The starting design is a nanobody (VHH) modelled against a DUF6894 domain-containing protein from an unclassified Methylobacterium. The target sequence may be just one domain of that protein.

The target: MSERFYFDLENGVITISDKEGVEAASLEEAMDEARKVISEMAEEIAEAFPGETWLLVVRDEAGSLVARLPIKA

The starting nanobody: QVQLVESGGGLVQAGGSLRLSCAASRSGILIFEMGWYRQAPGKQRELVADINIYGRTKYADSVKGRFTIARDNAKNTAYLQMNSLKPEDTAVYYCNADFVEGGPVTLWGQGTQVTVSS

Backbone model:
């Protein structure tokens, strides 16, 4: 049975909520996807928001915090 | 100030194809969602397709299998490939983008006419 995870973007003031989420067979699969997303967007975040720290926040379907990952290369 | 520049609309025969483009006018912004909506005369504007920053796509049932949305994050540009066009696809197509500038901002393009003749 698969589970749905949500990847929110946060900078400490603003949260951009992931409305749809991603279906994954396991937490490990969701975390692999999260790390892939971070590697793909790190440069873009740094260019758009120089000097700011952004996080990818992983939550499960119940809204519980799974991980908070800095978006850095 | 950011603007969305739309292109690629026009007149095409049924069964034909068009590719719409929507580019943000400024670099160095992070767009977390881009999409296409359409509005035919006398109807409400409806979602056609969107794509988020993670590359996840969503399509209206009426266009699934015929339309494909893609984005090029480096260019802040979204593309809508429209194949197997039907007269009922005739509408003004609007792109939109969601980004952050102080707070969340939604920006809309001017719209581009797509006309599919039988």
């Amino acid at each position: 049975m698969s589970e749905r995870f949500y990847f929110d973007l946060e900078n400490g003031v603003i949260t951009i909520s992931d409305k749809e989420g991603v279906e994954a067979a396991s937490l490990e699969e969701a975390m692999d996807e999260a790390r892939k997303v971070i590697s793909e967007m790190a440069e873009e975040i740094a260019e758009a928001f120089p000097g700011e720290t952004w996080l990818l926040v992983v939550r499960d379907e119940a809204g519980s915090l799974v991980a908070r990952l800095p978006i850095k290369a | 100030q950011v603007q969305l520049v739309e292109s690629g609309g026009g007149l095409v025969q049924a069964g034909g194809s068009l590719r719409l483009s929507c580019a943000a006018s400024r670099s160095g912004i992070l767009i977390f969602e881009m999409g296409w909506y359409r509005q035919a005369p006398g109807k409400q504007r409806e979602l056609v397709a969107d794509i988020n920053i993670y590359g996840r796509t969503k399509y209206a049932d009426s266009v699934k299998g015929r339309f494909t949305i893609a984005r090029d994050n480096a260019k802040n540009t979204a593309y809508l490939q429209m194949n197997s066009l039907k007269p009922e696809d005739t509408a003004v197509y609007y792109c939109n983008a969601d980004f952050v500038e102080g707070g969340p901002v939604t920006l809309w393009g001017q719209g581009t006419q797509v006309t599919v003749s039988s």

All structures here are predictions, and each effect on binding is judged by scoring a computed interface, not by experiment. Residues are numbered sequentially along each chain, without an antibody numbering scheme.

The nanobody sits across a helix, a strand and the neighbouring loops of the target. In CDR1, L30 rests against the target's helical E44 and I45 and against F49 just beyond them, while F32 touches the target's loop residue I16. CDR3 reaches the target's I16 and F49 through V100.

In CDR2, I53 leans on the target's M41. Y54 hydrogen-bonds to the backbone of the target's F7 and lies among the side chains of F7, V37, M41 and L56. R56 forms a salt bridge with the target's D18 and a hydrogen bond to the backbone of G21, and D50 sits close to a like charge, the target's E20.

Each step mutates the best design so far, called the template, and is compared with it.

The first step changes F to Y at position 32 in CDR1, and predicted affinity is about the same. Either ring lies against the target's I16. Tyrosine keeps the aromatic surface and adds a hydroxyl, which finds no new partner. The template keeps F32.

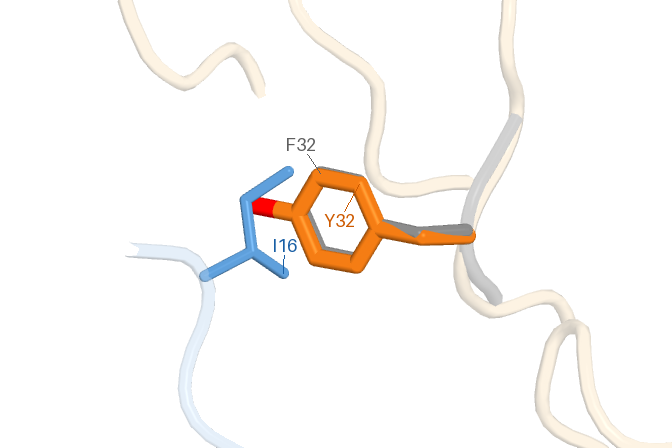
F to Y at position 32 beside the target's I16, with the old side chain in gray, the new one in orange and target residues in blue. These views use one predicted model apiece and draw its polar contacts as dashes; only those that persist from model to model count as bonds in the text.

Next comes E to Q at position 101 in CDR3, which scores level with the template. Neither side chain makes lasting contact with the target, so removing the negative charge probably has little to act on. The mutation is not kept.

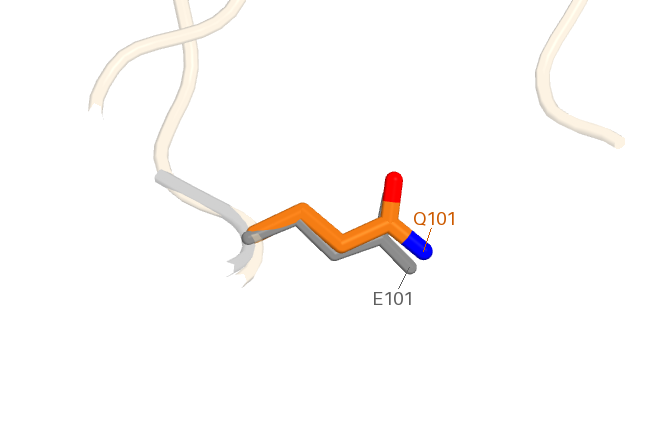
E to Q at position 101, with no target residue close enough to be drawn.

Step 3 combines R to N at position 56 in CDR2 with G to D at position 103 in CDR3. The modelled interface holds steady. Asparagine gives up the salt bridge to the target's D18 but keeps the hydrogen bond to the backbone of G21, and the binder's N52 now hydrogen-bonds to D18. Position 103 only grazes the target's I14, before and after, while the binder's L30 loses touch with the target's F49. Gains and losses may cancel, and the template stays as it is.

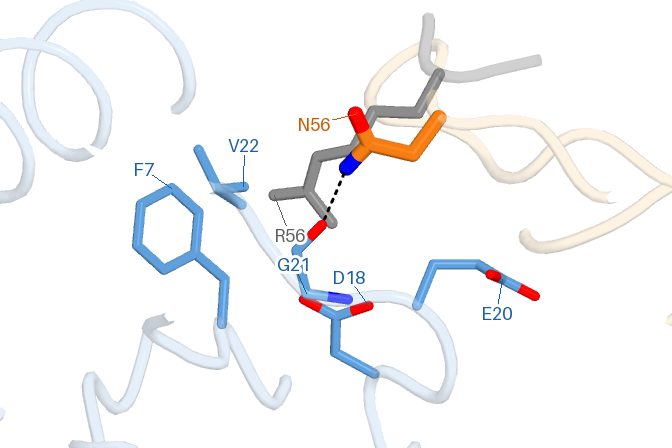
R to N at position 56, with the target's F7, D18, E20, G21 and V22.

With P to E at position 104 in CDR3, predicted affinity is essentially unchanged. Proline has no steady partner, and glutamate just brushes the target's T15 and I16. The binder's D50 is no longer close to the target's E20, but that brings no overall gain. P104 remains.

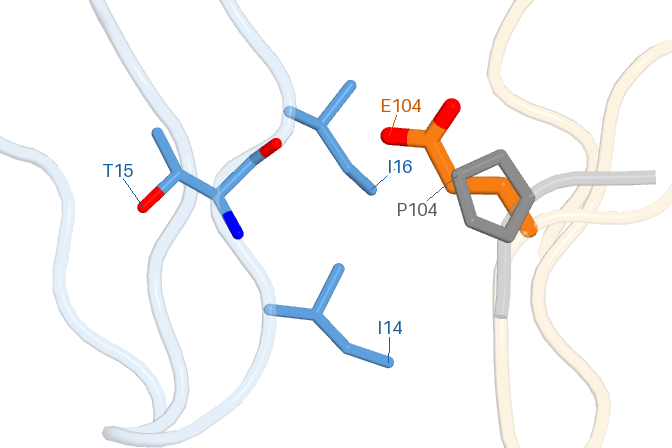
P to E at position 104, near the target's I14, T15 and I16.

Step 5 tries R to K at position 56, and the design scores far below the template. Arginine engages the target's D18 and the backbone of G21, whereas the lysine variant has no reliably predicted pose. Positive charge is evidently not enough, especially as neutral asparagine was tolerated in step 3. One possibility is that arginine's guanidinium and asparagine's amide can both present a flat hydrogen-bonding group to G21, which lysine lacks. R56 stays.

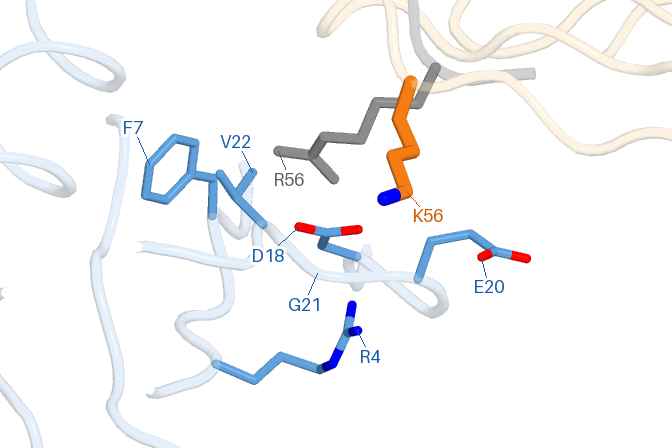
R to K at position 56, with the target's F7, D18, E20, G21 and V22.

Changing G to S at position 28 in CDR1 lowers predicted affinity. Glycine makes only glancing contact with the target's E47 and A48, and with serine the complex cannot be modelled with confidence. Such light contacts do not explain the drop. The mutation is discarded.

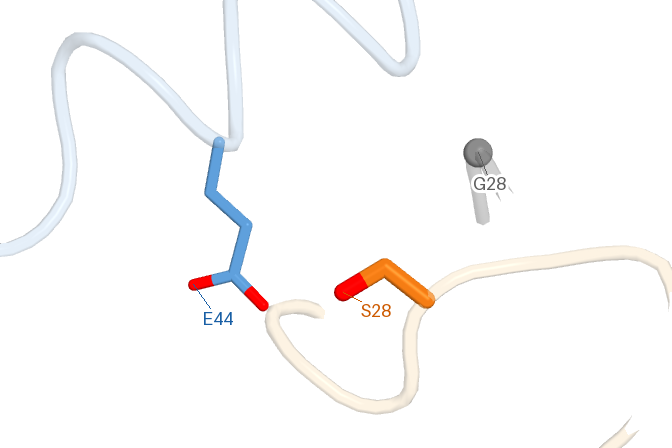
G to S at position 28, with the variant laid onto the earlier design's pose and the target's E44 drawn.

Step 7 makes two CDR2 mutations, Y to N at position 54 and K to R at position 58. The modelled interface deteriorates sharply, and no dependable pose emerges. In the template, Y54 fills the space among the target's F7, V37, M41 and L56, while K58 hardly reaches the target's E20. Replacing a large ring with a small polar amide is the likelier cause, though the pair cannot be separated. Neither is kept.

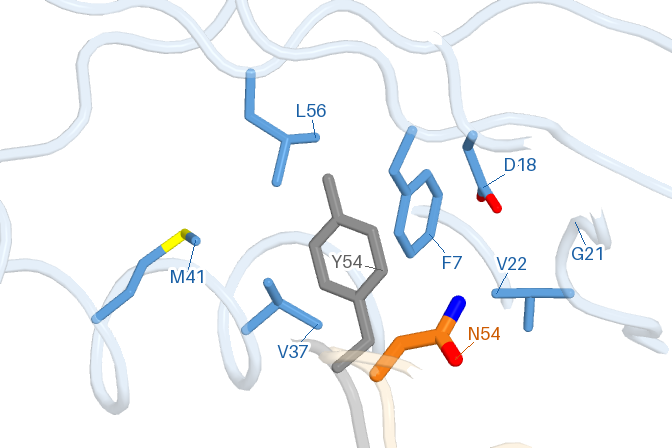
Y to N at position 54, among the target's F7, V37, M41 and L56.

Step 8 changes Y to W at position 54, and predicted affinity is much higher. The hydrogen bond to the target's F7 backbone survives, as does the contact with F7 itself. The other partners shift from V37, M41 and L56 to the strand residue L9 and the loop residues I16, S17 and D18. The broader indole ring seems to fit well between strand and loop.

Elsewhere, the binder's framework residue R71 gains a salt bridge with the target's E44, and the binder's D50 no longer crowds the target's E20. Step 4 relieved that same repulsion without benefit, so it is unlikely to be the main reason. The W54 design becomes the template.

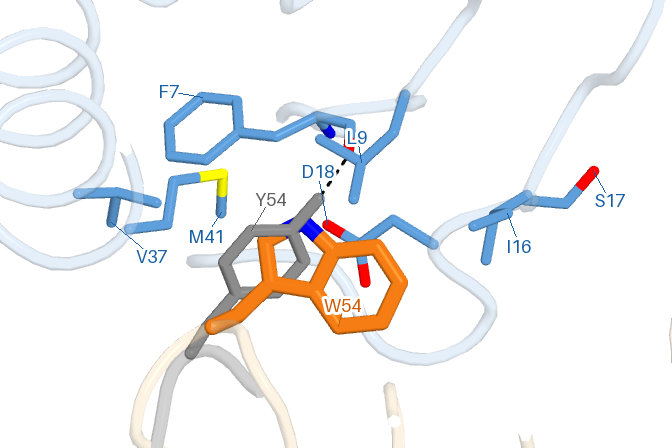
Y to W at position 54, with the target's F7, L9, I16, S17, D18, V37 and M41.

Pairing F to Y at position 32 with W to A at position 54 gives a design that scores far below this template. It has no convincing pose. Alanine's methyl group cannot span the target's F7, L9 and I16 as the indole does. Since Y32 alone was neutral in step 1, the missing ring at 54 is the probable cause. Both mutations are dropped.

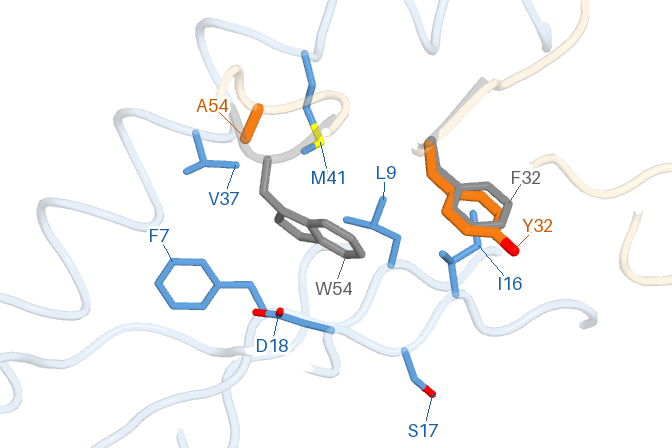
W to A at position 54 and F to Y at position 32, laid onto the earlier design's pose, with target residues including F7, L9, I16 and D18.

Step 10 brings W to L at position 54 and D to E at position 98 in CDR3. Predicted affinity falls steeply, and the binder's placement becomes uncertain. D98 has no regular contact with the target, so suspicion falls on position 54, without being confirmed. Leucine is hydrophobic, but it has neither tryptophan's broad flat face nor a side-chain hydrogen-bond donor. The template is unchanged.

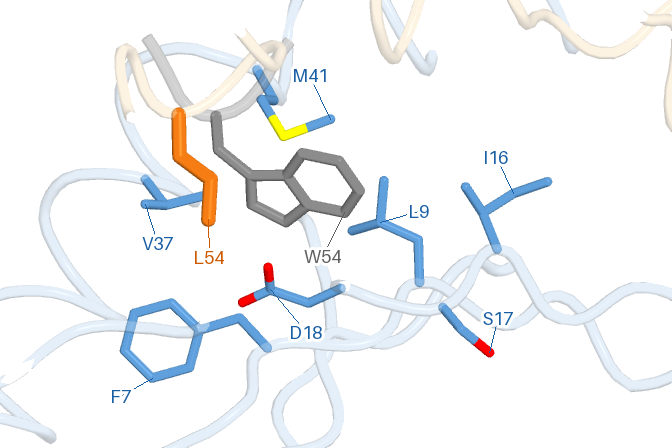
W to L at position 54, with the target's F7, L9, I16, S17 and D18.

With G to R at position 28, the modelled interface improves. Glycine in this template just reaches the target's A48, and arginine extends lightly to E47, A48 and P50, where the helix gives way to a loop. A long side chain may cover this edge in a way serine could not, and its positive charge may suit an acidic neighbourhood. No salt bridge appears, however, so the contacts explain the gain only in part. R28 joins the template.

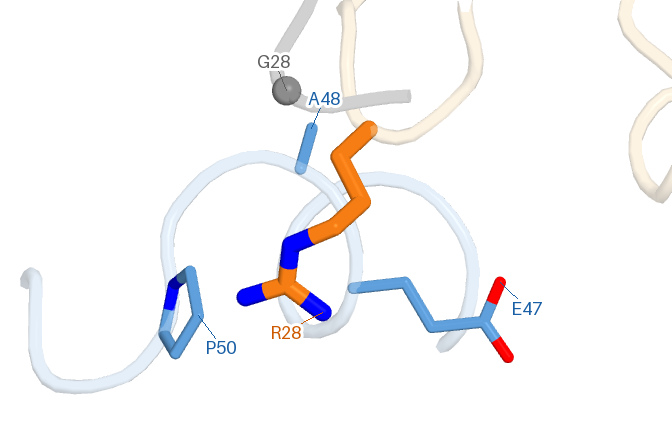
G to R at position 28, near the target's E47, A48 and P50.

Step 12 swaps I to M at position 53 in CDR2, and predicted affinity is lower. Isoleucine rests on the target's M41, while methionine reaches L9 and I45 as well. Touching more of the target does not guarantee a better fit. The compact, branched isoleucine may sit more comfortably than a long flexible chain, though the contacts alone do not show why. I53 is retained.

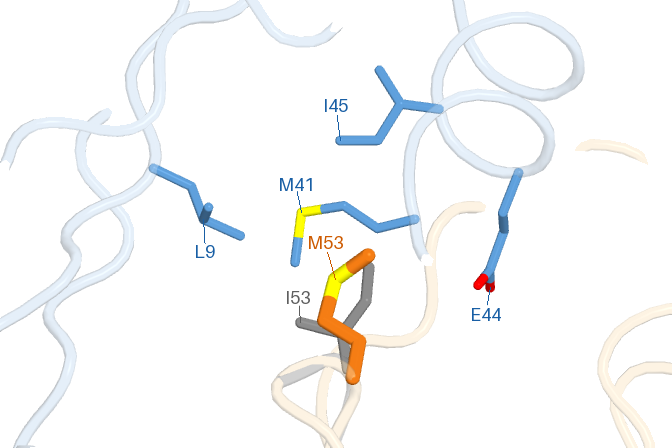
I to M at position 53, with the target's L9, M41, E44 and I45.

The next design carries L to H at position 30 and G to D at position 103, and it scores well below the template, by a wide margin. Its pose is unresolved. L30 normally nestles against the target's E44, I45 and F49, a largely nonpolar surface that probably suits leucine better than a polar imidazole. G103 only skims the target's I14, and aspartate was tolerated there in step 3. That points toward position 30 without isolating it. Neither mutation is carried forward.

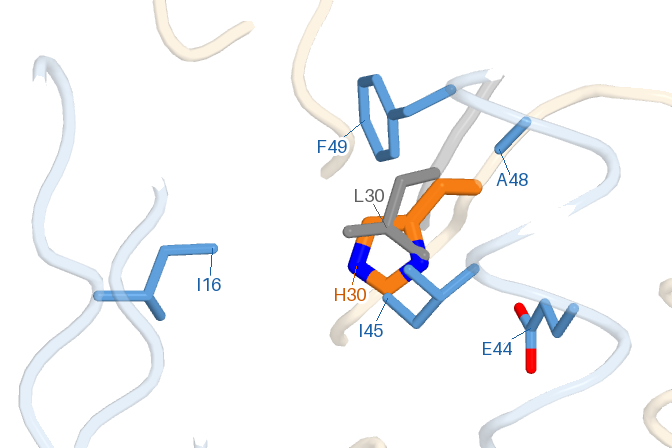
L to H at position 30, with the target's I16, E44, I45, A48 and F49.

Step 14 changes N to F at position 52 in CDR2, and the modelled interface deteriorates badly. N52 has no steady target contact in the template, yet the phenylalanine variant yields no trustworthy pose. The position lies near the target's acidic D18 and E20, where a bulky nonpolar ring may crowd the site or disturb the shape of CDR2. A residue without contacts is not necessarily free to change. N52 stays.

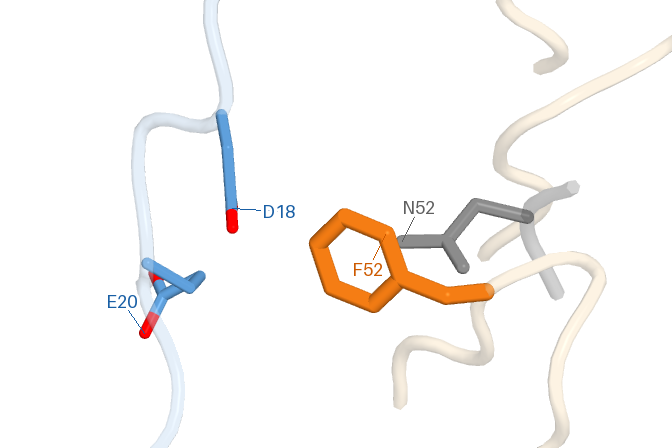
N to F at position 52, near the target's D18 and E20.

Step 15 joins F to Y at position 32 with P to L at position 104. Predicted affinity rises. Y32 lies against the target's I16 just as phenylalanine did. Leucine settles onto the target's I14, where proline had no lasting contact, and the binder's L30 adds the target's A48 to its partners. The new hydrophobic pairing is a plausible source of the gain, since Y32 was neutral on the starting design, but the two arrive together. Both enter the template.

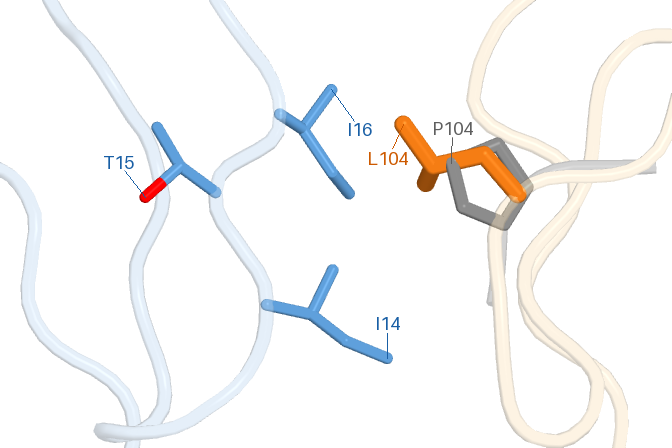
P to L at position 104, with the target's I14, T15 and I16.

Shortening L to V at position 104 scores below the new template. Valine barely reaches the target's I14, and the binder's L30 loses the target's A48. The binder's V100 picks up a contact with the target's own W54, which does not make up the difference. This single mutation shows that leucine matters here, probably because it is both nonpolar and long enough to meet I14. L104 is kept.

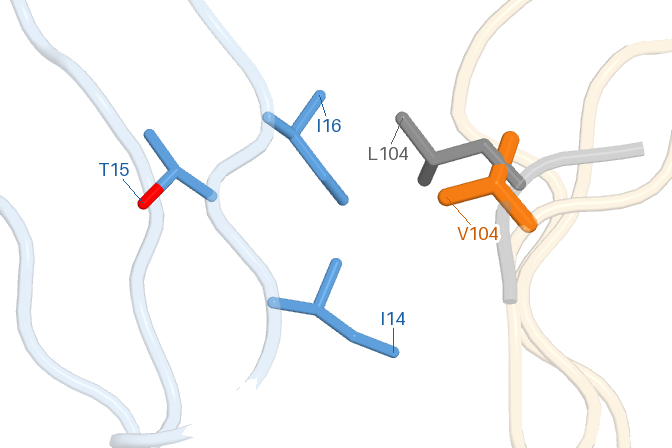
L to V at position 104, with the target's I14, T15 and I16.

Step 17 combines L to N at position 30 with W to R at position 54. Predicted affinity is far lower, with no credible pose. L30 had covered the target's E44, I45, A48 and F49, and the binder's W54 had occupied the site around the target's F7, L9 and I16. Both mutations put polar groups where nonpolar surfaces met, so either could be responsible. The template stands.

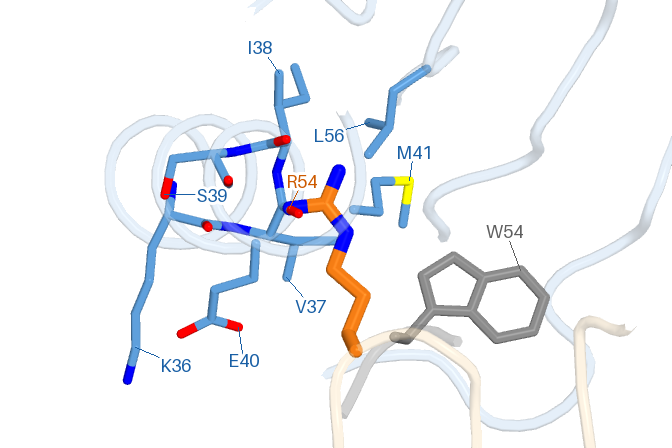
W to R at position 54, laid onto the earlier design's pose, with target residues including V37, E40, M41 and L56.

After I to Y at position 53, the design scores far below the template. Isoleucine's contact with the target's M41 gives way to a complex that cannot be placed with any certainty. Together with the methionine result, this suggests limited room beside the helix, with a rigid ring harder to accommodate than a flexible chain. I53 stays.

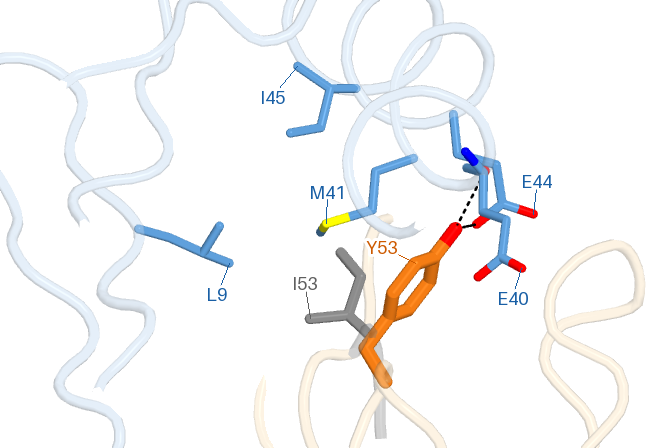
I to Y at position 53, with the target's L9, E40, M41, E44 and I45.

Step 19 makes R to Y at position 28 and G to Q at position 102 in CDR3. The modelled interface is neither better nor worse. Tyrosine trades arginine's light touches on the target's E47, A48 and P50 for firmer contact with P50, a common pairing of an aromatic ring with proline. Position 102 grazes the target's I14 either way. Unless the two mutations offset each other, position 28 does not require a positive charge. The template keeps R28 and G102.

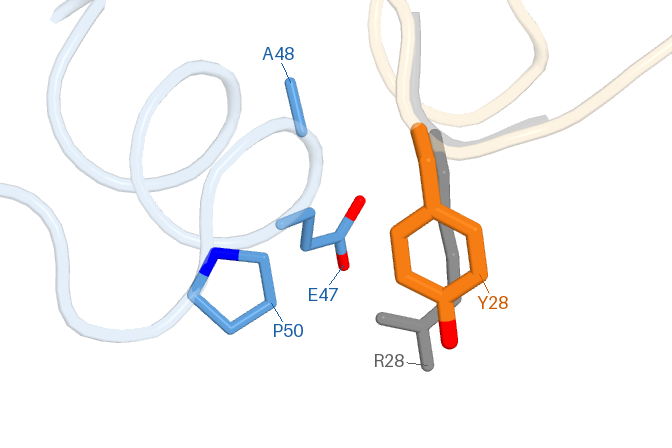
R to Y at position 28, near the target's E47, A48 and P50.

The best design overall is the one from step 15. It carries G to R at position 28, F to Y at position 32, Y to W at position 54 and P to L at position 104. Its interface is confidently modelled, and its predicted affinity is far higher than that of the start.

The final nanobody: QVQLVESGGGLVQAGGSLRLSCAASRSRILIYEMGWYRQAPGKQRELVADINIWGRTKYADSVKGRFTIARDNAKNTAYLQMNSLKPEDTAVYYCNADFVEGGLVTLWGQGTQVTVSS

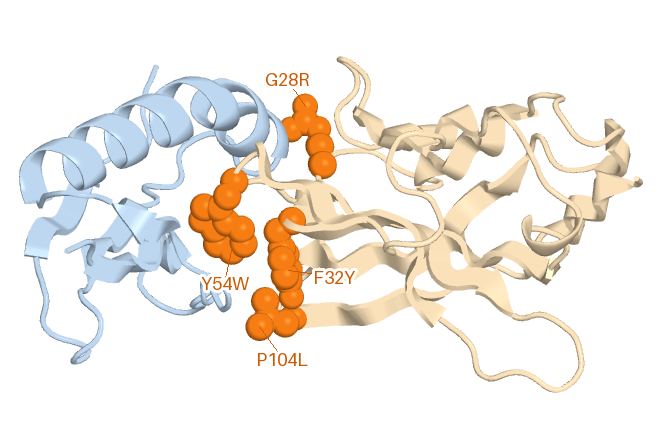
The whole final complex, with the target in pale blue, the binder in pale orange and the side chains that differ from the start as orange spheres.

For this target, the predictions favor a large aromatic residue at binder position 54. Tryptophan does best, hydrogen-bonding to the target's F7 backbone and lying against F7, L9 and the loop from I16 to D18. Around it they favor nonpolar side chains of the right size: the binder's I53 on the target's M41, L30 against E44, I45, A48 and F49, and L104 reaching I14. Either phenylalanine or tyrosine at position 32 covers the target's I16, alongside the binder's V100, which also meets F49.

At the acidic edges, the favored design pairs its R56 with the target's D18 and its R71 with E44, and its framework K75 also rests against E44. Asparagine appears tolerable at 56. Position 28 does better with a long side chain, arginine or possibly tyrosine, than with glycine.

The predictions argue against serine at 28, phenylalanine at 52, methionine or tyrosine at 53, lysine at 56 and valine at 104. They also disfavor polar residues at 30 and non-aromatic ones at 54, although those were only tried alongside other mutations.